The target was the head-tail connector protein from Rhodobacterales.

Target sequence: MITLEEAKAHCRVTPEETEFDGEIQIALDAAVDHLRSINVDVAADPFPPALKQAVLMLVAHFFENKEAVTPEKVWFTPIGVDRLIAPYRGVSL

Starting antibody Fv (each chain numbered sequentially, with H: for heavy, L: for light and no prefix for target residues): VH: EVQLVESGGGLVQPGGSLRLSCAASGFKLRTKEINWVRQAPGKGLEWVSWISFRKRNNYYADSVKGRFTISRDNAKNSLSLQMNSLRDEDTAVYYCARLLFHFLGNEEGVWGQGTTVTVSS VL: DIQMTQSPSSVSASVGDRVTITCRASQGVSLSLAWYQQKPGKAPKFLIYATSLLASGVPSRFSGSGSGTDFTLTISSLQPEDFATYYCLQEEDNADTFGGGTKVEIK

The two are predicted to dock like this:
């Protein structure tokens, strides 16, 4: 659904810069897990473009901010991501 | 306050060289991707170059490849654009900008006020 | 590199008019498209990101839509301060690409 290559491109990392592969894959997994934890349907097929964009934005967020992240910052979804995922969140738990 | 300020523009002859600088304040340059974007008189915006945050990779528009070199000085919180083999078509206002490619919530796009490069005989 | 074709190149309009500007990408850019406004002698101003999300402080009369290759910026009721040049920007690949611009001017 979202490939490592797509995640790398969104992070401005070239295909040849493989030293970031592990870090970006972890960020990608974390982004999907974050959406799942707030009741977003990450198993939708086809995967909605808005959700794809939201995941990529989260990956870039984690990649750019890994050293400055506090527990409170990890819990807060960026406002642009919230706007993109809103139609796809479950309304009840 | 987040700011980008360009400097180093001027008049230069074709084939000459010029070095532009962009000073950042209010954020650490080494953690962000910064772009050079230019605008020729009466023309549209043209992306020129960006530098990755980790100093590993620099990217250039085809029109400037081999002639321009982007670099970063993290100690001075600044970046530079070295322009060699200048041509008439390089005449433009040059902006450094933090484009919103990776915008996340409250982060604002930032543009400098620009510095003018004139390439003429 | 992805080419961005923006149309029209200019439009004459009156205050209160609905103005529509389009951008077409030479290949898919998903939702990685932004819109900028530029007034003469000024640096560009950020309007819209991720195709449809308004930047902070941008009036709700601005809206964006589209996906893939075809994108639209709409000003629902043109105001005097909206007379400017508008640019789309794609950020899907490693080379950022602007459209050619659309000048919105007084009829």
């Amino acid at each position: 659904m979202i490939t490592l290559e797509e995640a790398k491109a969104h992070c401005r990392v070239t295909p040849e810069e493989t030293e970031f592969d592990g870090e970006i894959q972890i960020a990608l997994d974390a982004a999907v897990d974050h959406l799942r934890s707030i009741n977003v349907d990450v198993a939708a097929d086809p995967f909605p473009p808005a959700l794809k964009q939201a995941v990529l934005m989260l990956v870039a967020h984690f990649f750019e901010n890994k050293e400055a992240v506090t527990p409170e910052k990890v819990w807060f979804t960026p406002i642009g991501v919230d706007r993109l995922i809103a139609p796809y969140r479950g309304v009840s738990l | 306050e987040v700011q980008l300020v360009e400097s180093g523009g001027g008049l230069v002859q074709p084939g000459g060289s010029l070095r532009l600088s962009c000073a950042a304040s209010g954020f650490k340059l080494r953690t962000k991707e910064i772009n050079w974007v230019r605008q020729a008189p009466g023309k549209g915006l043209e992306w020129v170059s960006w530098i990755s945050f980790r100093k590993r990779n620099n990217y250039y528009a085809d029109s400037v490849k081999g002639r321009f070199t982007i670099s970063r000085d993290n100690a001075k919180n600044s970046l530079s654009l070295q322009m060699n083999s200048l041509r008439d078509e390089d005449t433009a206002v040059y902006y450094c900008a933090r484009l919103l490619f990776h915008f996340l919530g409250n982060e604002e796009g930032v543009w400098g006020q620009g510095t003018t490069v004139t390439v003429s005989s | 590199d992805i080419q961005m074709t923006q149309s029209p190149s200019s439009v004459s309009a009156s205050v209160g008019d609905r103005v529509t500007i389009t951008c077409r990408a030479s290949q898919g850019v998903s939702l990685s498209l932004a819109w900028y406004q530029q007034k003469p002698g000024k640096a560009p101003k950020f309007l819209i990101y991720a195709t449809s999300l308004l930047a902070s402080g941008v009036p709700s009369r601005f809206s964006g839509s589209g996906s893939g290759t075809d994108f639209t910026l709409t000003i629902s009721s043109l105001q005097p301060e909206d007379f400017a040049t508008y640019y789309c920007l794609q950020e899907e690949d490693n080379a950022d690409t602007f459209g050619g611009g659309t000048k919105v001017e007084i009829k």

All structures and binding effects described here were computed predictions, not measurements.

## Candidate 1

With H:R30T+H:F103I+L:A50S, the binder was predicted to rank alongside its parent, the starting design. H:Thr30 gave up the salt bridge that H:Arg30 had made with target Glu67, while L:Ser50 turned a faint contact with Gln53 into a hydrogen bond. H:Ile103 brushed Glu64 where the phenylalanine had brushed Met57. These changes may have cancelled out or each mattered little, and none was kept.

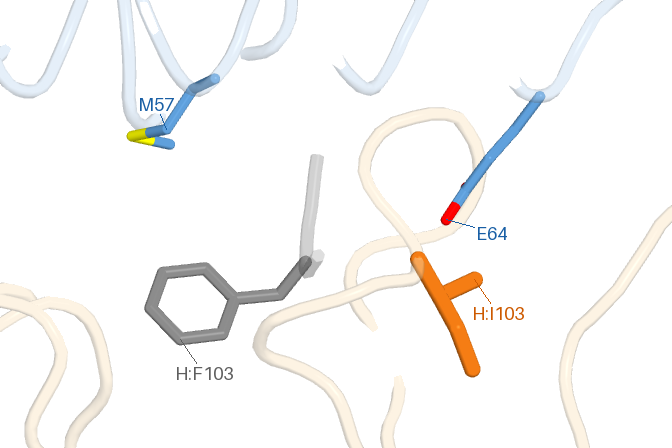
H:F103I beside target Met57 and Glu64, with the old side chain in gray, the new one in orange and target residues in blue. These views use one predicted model apiece and draw its polar contacts as dashes; some don't hold up in repeat predictions, and the text doesn't count them.

## Candidate 2

H:R30Y+L:S30D+L:L53G rendered the binder less potent in the prediction. In the parent, H:Arg30 paired with Glu67, L:Ser30 had no steady partner, and L:Leu53 lay against Gly80, Arg83 and Leu84 on a target helix. The variant could not be placed reliably, so its contacts were unknown. Glycine has no side chain to cover that patch, a plausible cause, though the swaps were not separated.

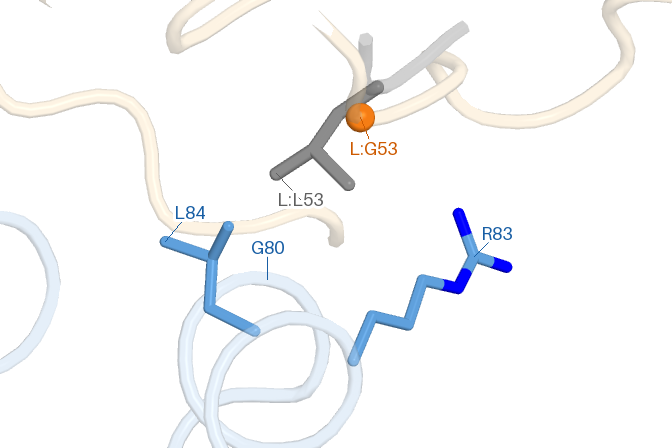
L:L53G with target Gly80, Arg83 and Leu84.

## Candidate 3

The model output for L:L53D alone was impaired binding. No trustworthy complex emerged to show what replaced the leucine's packing. Aspartate might seem a natural partner for Arg83, but Gly80 and Leu84 offer little to compensate a carboxylate for leaving water. The patch probably needed a nonpolar side chain, and the leucine stayed.

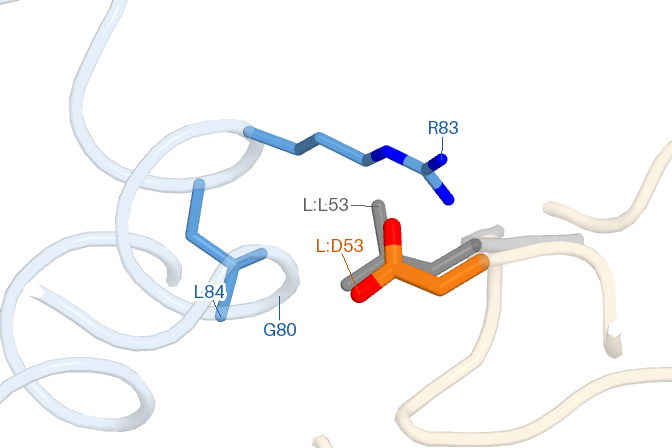
L:L53D laid onto the parent's pose, with target Gly80, Arg83 and Leu84.

## Candidate 4

Following H:K32Y, the binder was expected to hold the target about as tightly as the parent. H:Lys32 had only grazed Glu64, and the tyrosine found no lasting contact. Elsewhere, H:Arg54 stopped packing against Phe20 and L:Leu54 lost its backbone hydrogen bond to Arg83, apparently at little cost. The parent stayed.

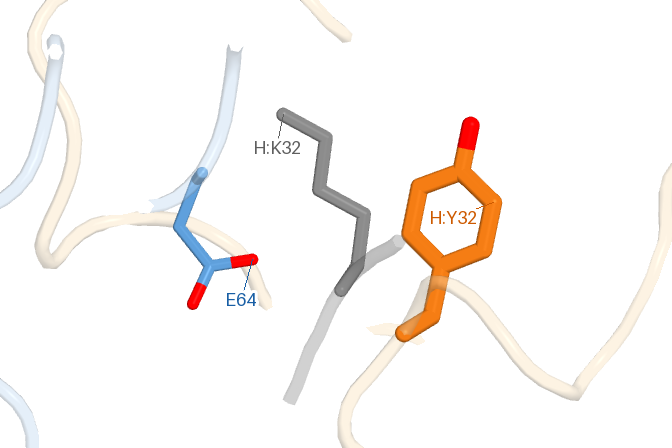
H:K32Y with target Glu64.

## Candidate 5

On a quick computational pass, H:I34M+H:R56D+H:F101R seemed binding-neutral. Neither residue at H:34 engaged the target, and H:Asp56 forfeited the arginine's salt bridge to Glu19. Unlike the phenylalanine, H:Arg101 reached His10 and Arg12, although this brought positive charges together. H:Leu104 also gained a backbone hydrogen bond with Gly80. Gains may have offset losses, and the swaps were dropped.

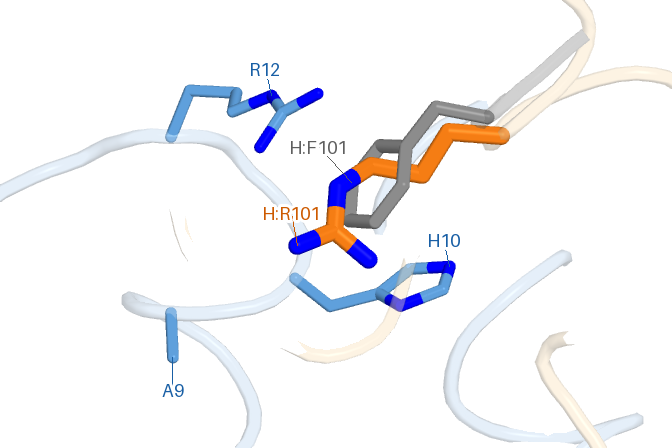
H:F101R with target Ala9, His10 and Arg12.

## Candidate 6

With H:K32Y+H:R56S+H:N57S+H:F101R, predicted binding stayed level with the parent's. H:Ser56 lost the Glu19 salt bridge, H:Ser57 preserved the asparagine's hydrogen bond to Glu17, and H:Tyr32 remained marginal near Glu64. H:Arg101 hydrogen-bonded to the His10 backbone and lay against the like-charged Arg12.

Nearby, H:Lys55 picked up Phe20 and Phe63 as H:Arg54 left Phe20. Nothing was carried forward, but together with candidate 5 this suggested that the Glu19 bridge was replaceable.

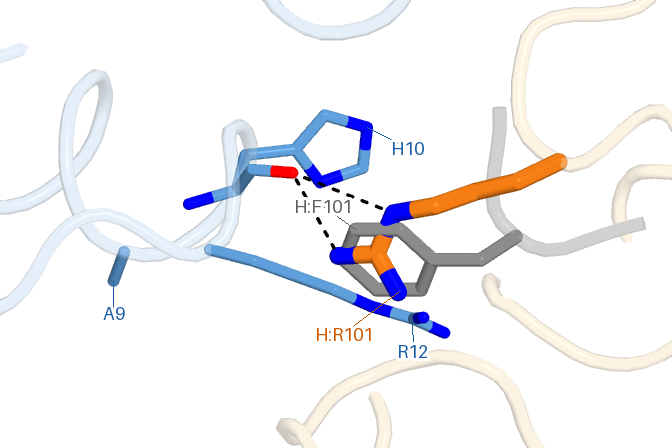
H:F101R in this candidate, beside target Ala9, His10 and Arg12.

## Candidate 7

H:R54K+H:N57V+H:F103Y left the modelled binder neither more nor less potent. H:Lys54 kept the arginine's packing against Phe20 and Phe63 and its salt bridge to Glu23, without crowding the positive Lys66. H:Val57, lacking a polar side chain, lost the hydrogen bond to Glu17. H:Tyr103 skimmed Met57 much as phenylalanine had. The parent was retained.

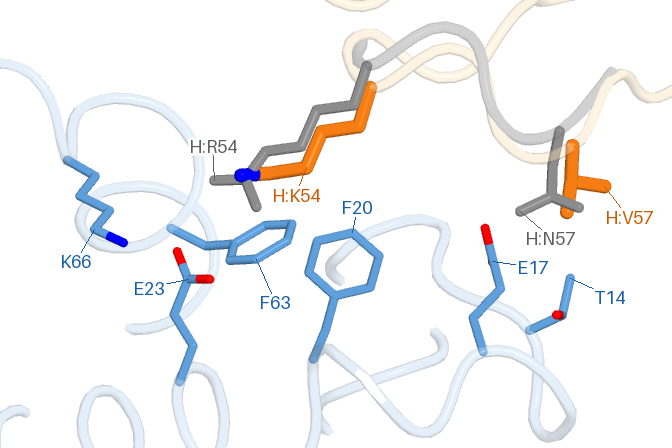
H:R54K+H:N57V with target Thr14, Glu17, Phe20, Glu23, Phe63 and Lys66.

## Candidate 8

For H:W50Q, the model returned essentially unaltered binding. The tryptophan had rested against Arg12, whereas glutamine hardly reached it. An aromatic ring beside arginine is often favorable, but this one apparently contributed little on balance. The swap was not adopted.

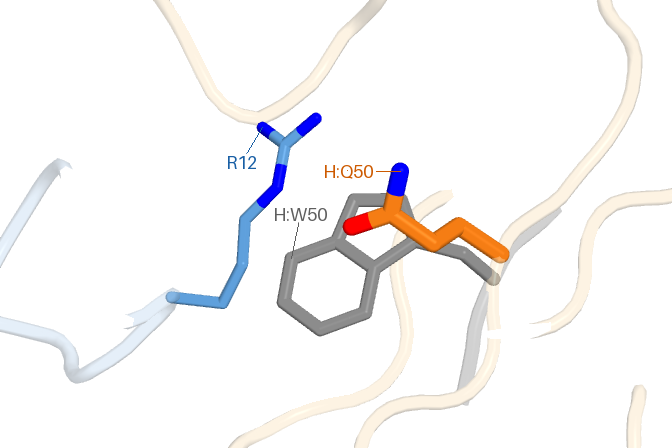
H:W50Q with target Arg12.

## Candidate 9

Following H:F53H+H:R54M+H:G105N, the binder was predicted to bind far less tightly. In the parent, H:Phe53 leaned on Glu64, H:Arg54 engaged Phe20, Phe63 and Glu23, and H:Gly105 sat lightly against Ile79 and Gly80. The variant had no dependable pose. Altered ring packing, the missing positive charge or a loop that needed glycine's flexibility could each have contributed, so no single swap could be blamed.

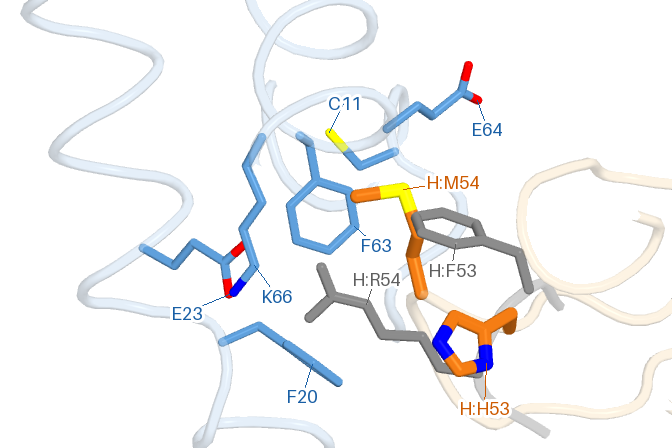
H:F53H+H:R54M laid onto the parent's pose, with target Cys11, Phe20, Glu23, Phe63, Glu64 and Lys66.

## Candidate 10

A quick look at the prediction for L:S30I+L:L53I+L:L54I+L:N94L suggested that it helped binding, and this became the parent. L:Ile30 packed against Pro49 and Lys52, where serine had made no steady contact. L:Leu94 replaced the asparagine's glancing contacts with packing against Arg12 and Thr14 and a backbone hydrogen bond to Arg12. L:Ile53 still covered Gly80, Arg83 and Leu84, while L:Ile54 lost the backbone bond to Arg83.

New hydrogen bonds also linked H:Asn57 to Arg12, H:His102 to Glu64 and L:Leu31 to Gln53. Added nonpolar contact at L:30 and L:94 was a reasonable explanation, but the gain belonged to the whole set.

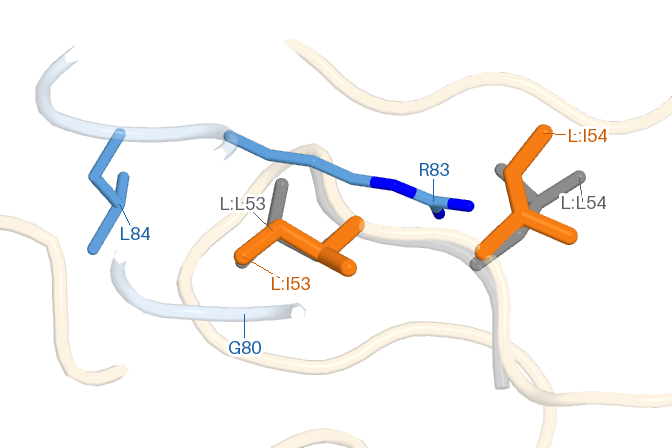
L:L53I+L:L54I with target Gly80, Arg83 and Leu84.

## Candidate 11

With L:E92Y, the binder ranked above its new parent in predicted binding, and the swap was carried forward. The glutamate had merely brushed Ala9 and His10. Tyrosine packed against Glu6 and hydrogen-bonded to it, and L:Leu94 gained contact with Ala9, although L:Ser32 lost a hydrogen bond to His10. A long, neutral hydrogen-bond donor probably suited this acidic spot on the helix better than another negative charge.

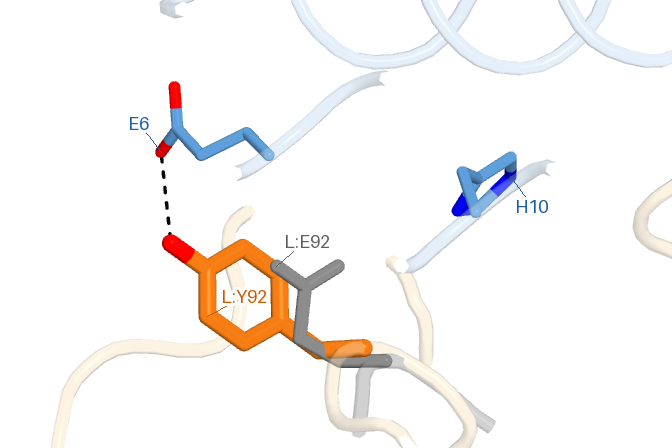
L:E92Y with target Glu6 and His10.

## Candidate 12

H:Y59F+H:N106T+L:L31D+L:Y49N made the binder far less potent in the model and was discarded. L:Leu31 had nestled against Pro49, Ala50 and Gln53, with a backbone hydrogen bond to Gln53. L:Tyr49 had contacted Gly80, H:Tyr59 Thr14, and H:Asn106 Ile79. No reliable arrangement was found for the variant. Putting a charge on the largely nonpolar Pro49 patch was one suspect, as was removing the L:Tyr49 ring, but neither was tested alone.

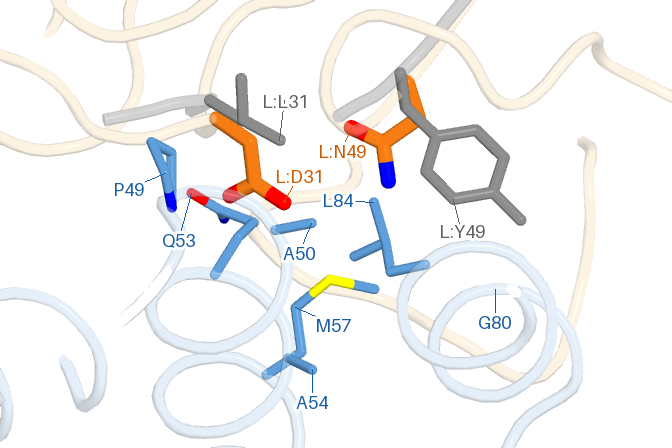
L:L31D+L:Y49N laid onto the parent's pose, with target Pro49, Ala50, Gln53, Ala54, Met57, Gly80 and Leu84.

## Candidate 13

The model output for H:H102R+L:D93S+L:D96Y was improved binding, making this the parent. H:Arg102 kept the histidine's contact with His10 and extended to Ala60, despite lying near Arg12. L:Ser93 preserved the backbone hydrogen bond to Arg12, and L:Tyr96 exchanged a salt bridge with that residue for packing. H:Asn57 gained hydrogen bonds to Thr14 and Glu17, while H:Arg54 came close to Lys66.

Charge alone would have argued against these swaps. Closer packing around Arg12 and His10 may have outweighed the electrostatic cost, though the individual contributions stayed unresolved.

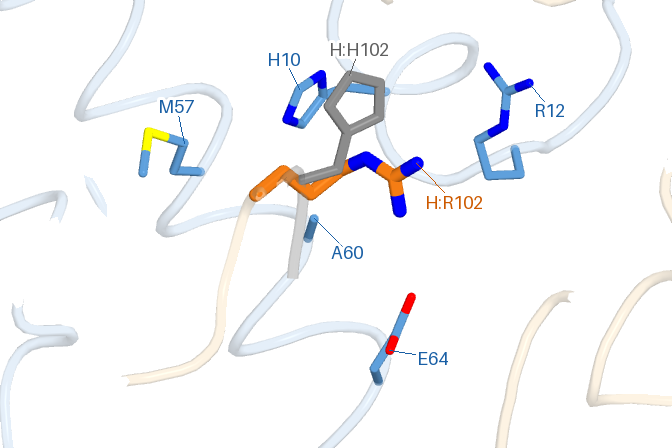
H:H102R with target His10, Arg12, Met57, Ala60 and Glu64.

## Candidate 14

Following L:I54D, computed binding was about as tight as the parent's, and the swap was not kept. Both side chains scarcely touched Arg83, which probably explained why aspartate was tolerated here but not next door at L:53. Elsewhere, H:Arg102 gained packing against Arg12 and H:Arg54 lost its Glu23 salt bridge.

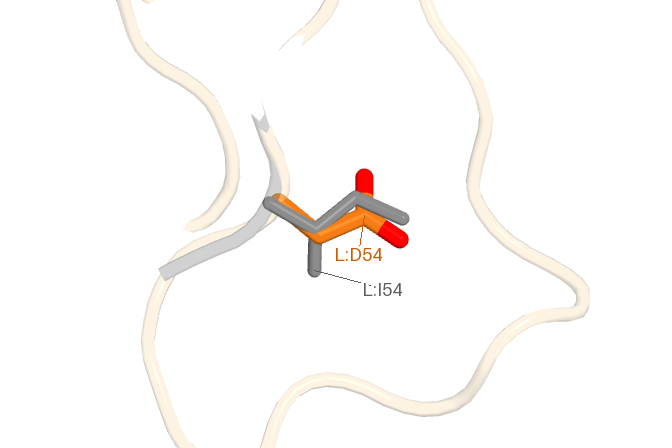
L:I54D, with no target residue close enough to be drawn.

## Candidate 15

On a quick pass through the model, H:W50R seemed to hurt binding. The arginine still lay against target Arg12, but now set a positive charge beside it. H:Glu33 lost its packing there, L:Leu94 its backbone bond to Arg12, and L:Tyr92 its packing against Glu6. New hydrogen bonds to Arg12 from L:Glu91 and L:Tyr96 did not compensate.

Since glutamine had been tolerated here in an earlier parent, repulsion was a likelier cause than loss of the ring. Tryptophan stayed.

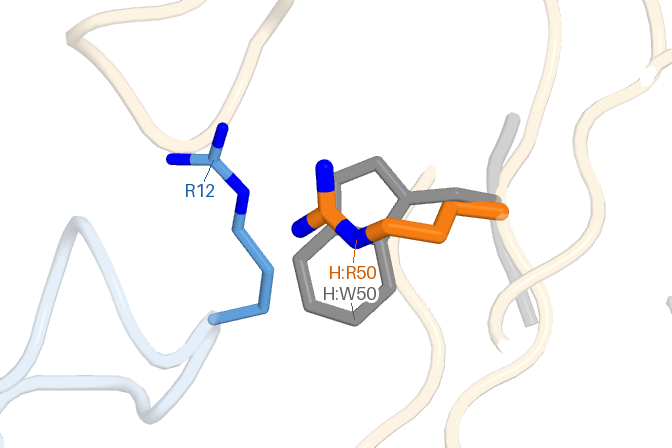
H:W50R with target Arg12.

## Candidate 16

With H:R54K alone, the binder was predicted to rank beside the parent, which was retained. Arginine had paired with Glu23 and packed against Phe63, while this time lysine only grazed Phe63. Relief from the nearby Lys66 charge may have balanced the loss, or those contacts may have counted for little.

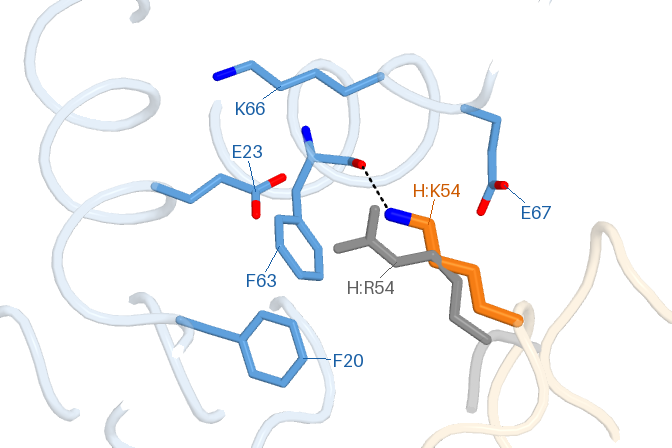
H:R54K with target Phe20, Glu23, Phe63, Lys66 and Glu67.

## Candidate 17

L:L94V rendered the binder no more or less potent in the prediction and was not adopted. The shorter valine kept the Ala9 contact and the backbone hydrogen bond to Arg12, but no longer packed against Arg12 or Thr14. H:Phe103 gained contact with Met57. Leucine's extra reach thus appeared dispensable.

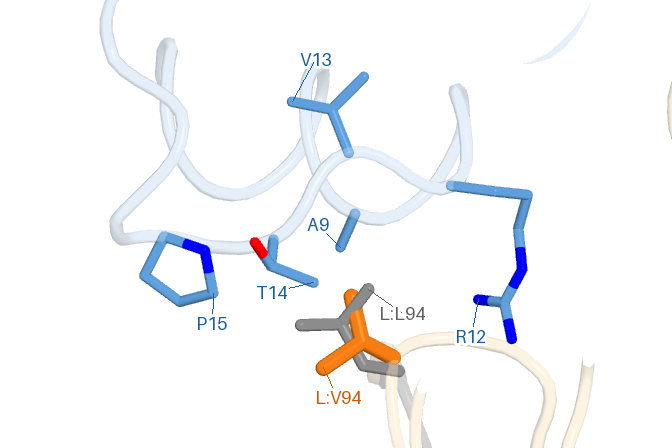
L:L94V with target Ala9, Arg12, Val13, Thr14 and Pro15.

## What the predictions favored

The best design was candidate 13, which also carried the swaps from candidates 10 and 11 and ranked far above the start in predicted binding.

Final sequence: VH: EVQLVESGGGLVQPGGSLRLSCAASGFKLRTKEINWVRQAPGKGLEWVSWISFRKRNNYYADSVKGRFTISRDNAKNSLSLQMNSLRDEDTAVYYCARLLFRFLGNEEGVWGQGTTVTVSS VL: DIQMTQSPSSVSASVGDRVTITCRASQGVILSLAWYQQKPGKAPKFLIYATSIIASGVPSRFSGSGSGTDFTLTISSLQPEDFATYYCLQEYSLAYTFGGGTKVEIK

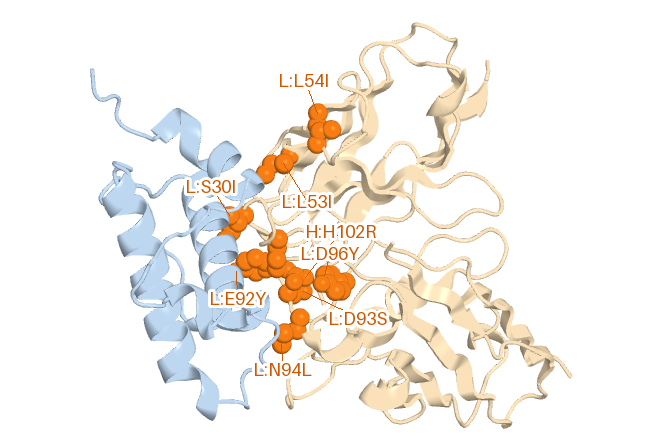
The final complex, with the target in pale blue, the binder in pale orange and side chains that differ from the start as orange spheres.

In the confidently modelled final interface, target Arg12 was surrounded by a salt bridge from H:Glu33, the rings of H:Trp50 and L:Tyr96, and backbone hydrogen bonds from L:Ser93 and L:Leu94. The predictions favored this mixed enclosure, along with H:Arg102 against His10 and Ala60, over the earlier, more acidic arrangement. Leucine or valine served at L:94, and tyrosine at L:92, reaching Glu6, was the only gain traced to a single swap.

On the target's helices, the predictions favored aliphatic side chains: L:Ile30 and L:Leu31 around Pro49 and Gln53, and leucine or isoleucine at L:53 over Gly80 and Leu84. The aromatic L:Tyr49, H:Phe53 and H:Phe103 covered the stretch from Met57 to Glu64, and either arginine or lysine served at H:54.

The clearest things to avoid were aspartate at L:53 and arginine at H:50, even though arginine was tolerated near Arg12 at H:101 and H:102. Glycine at L:53, aspartate at L:31, asparagine at L:49 and the H:F53H+H:R54M+H:G105N set also warranted caution, but their predicted losses came only in combinations.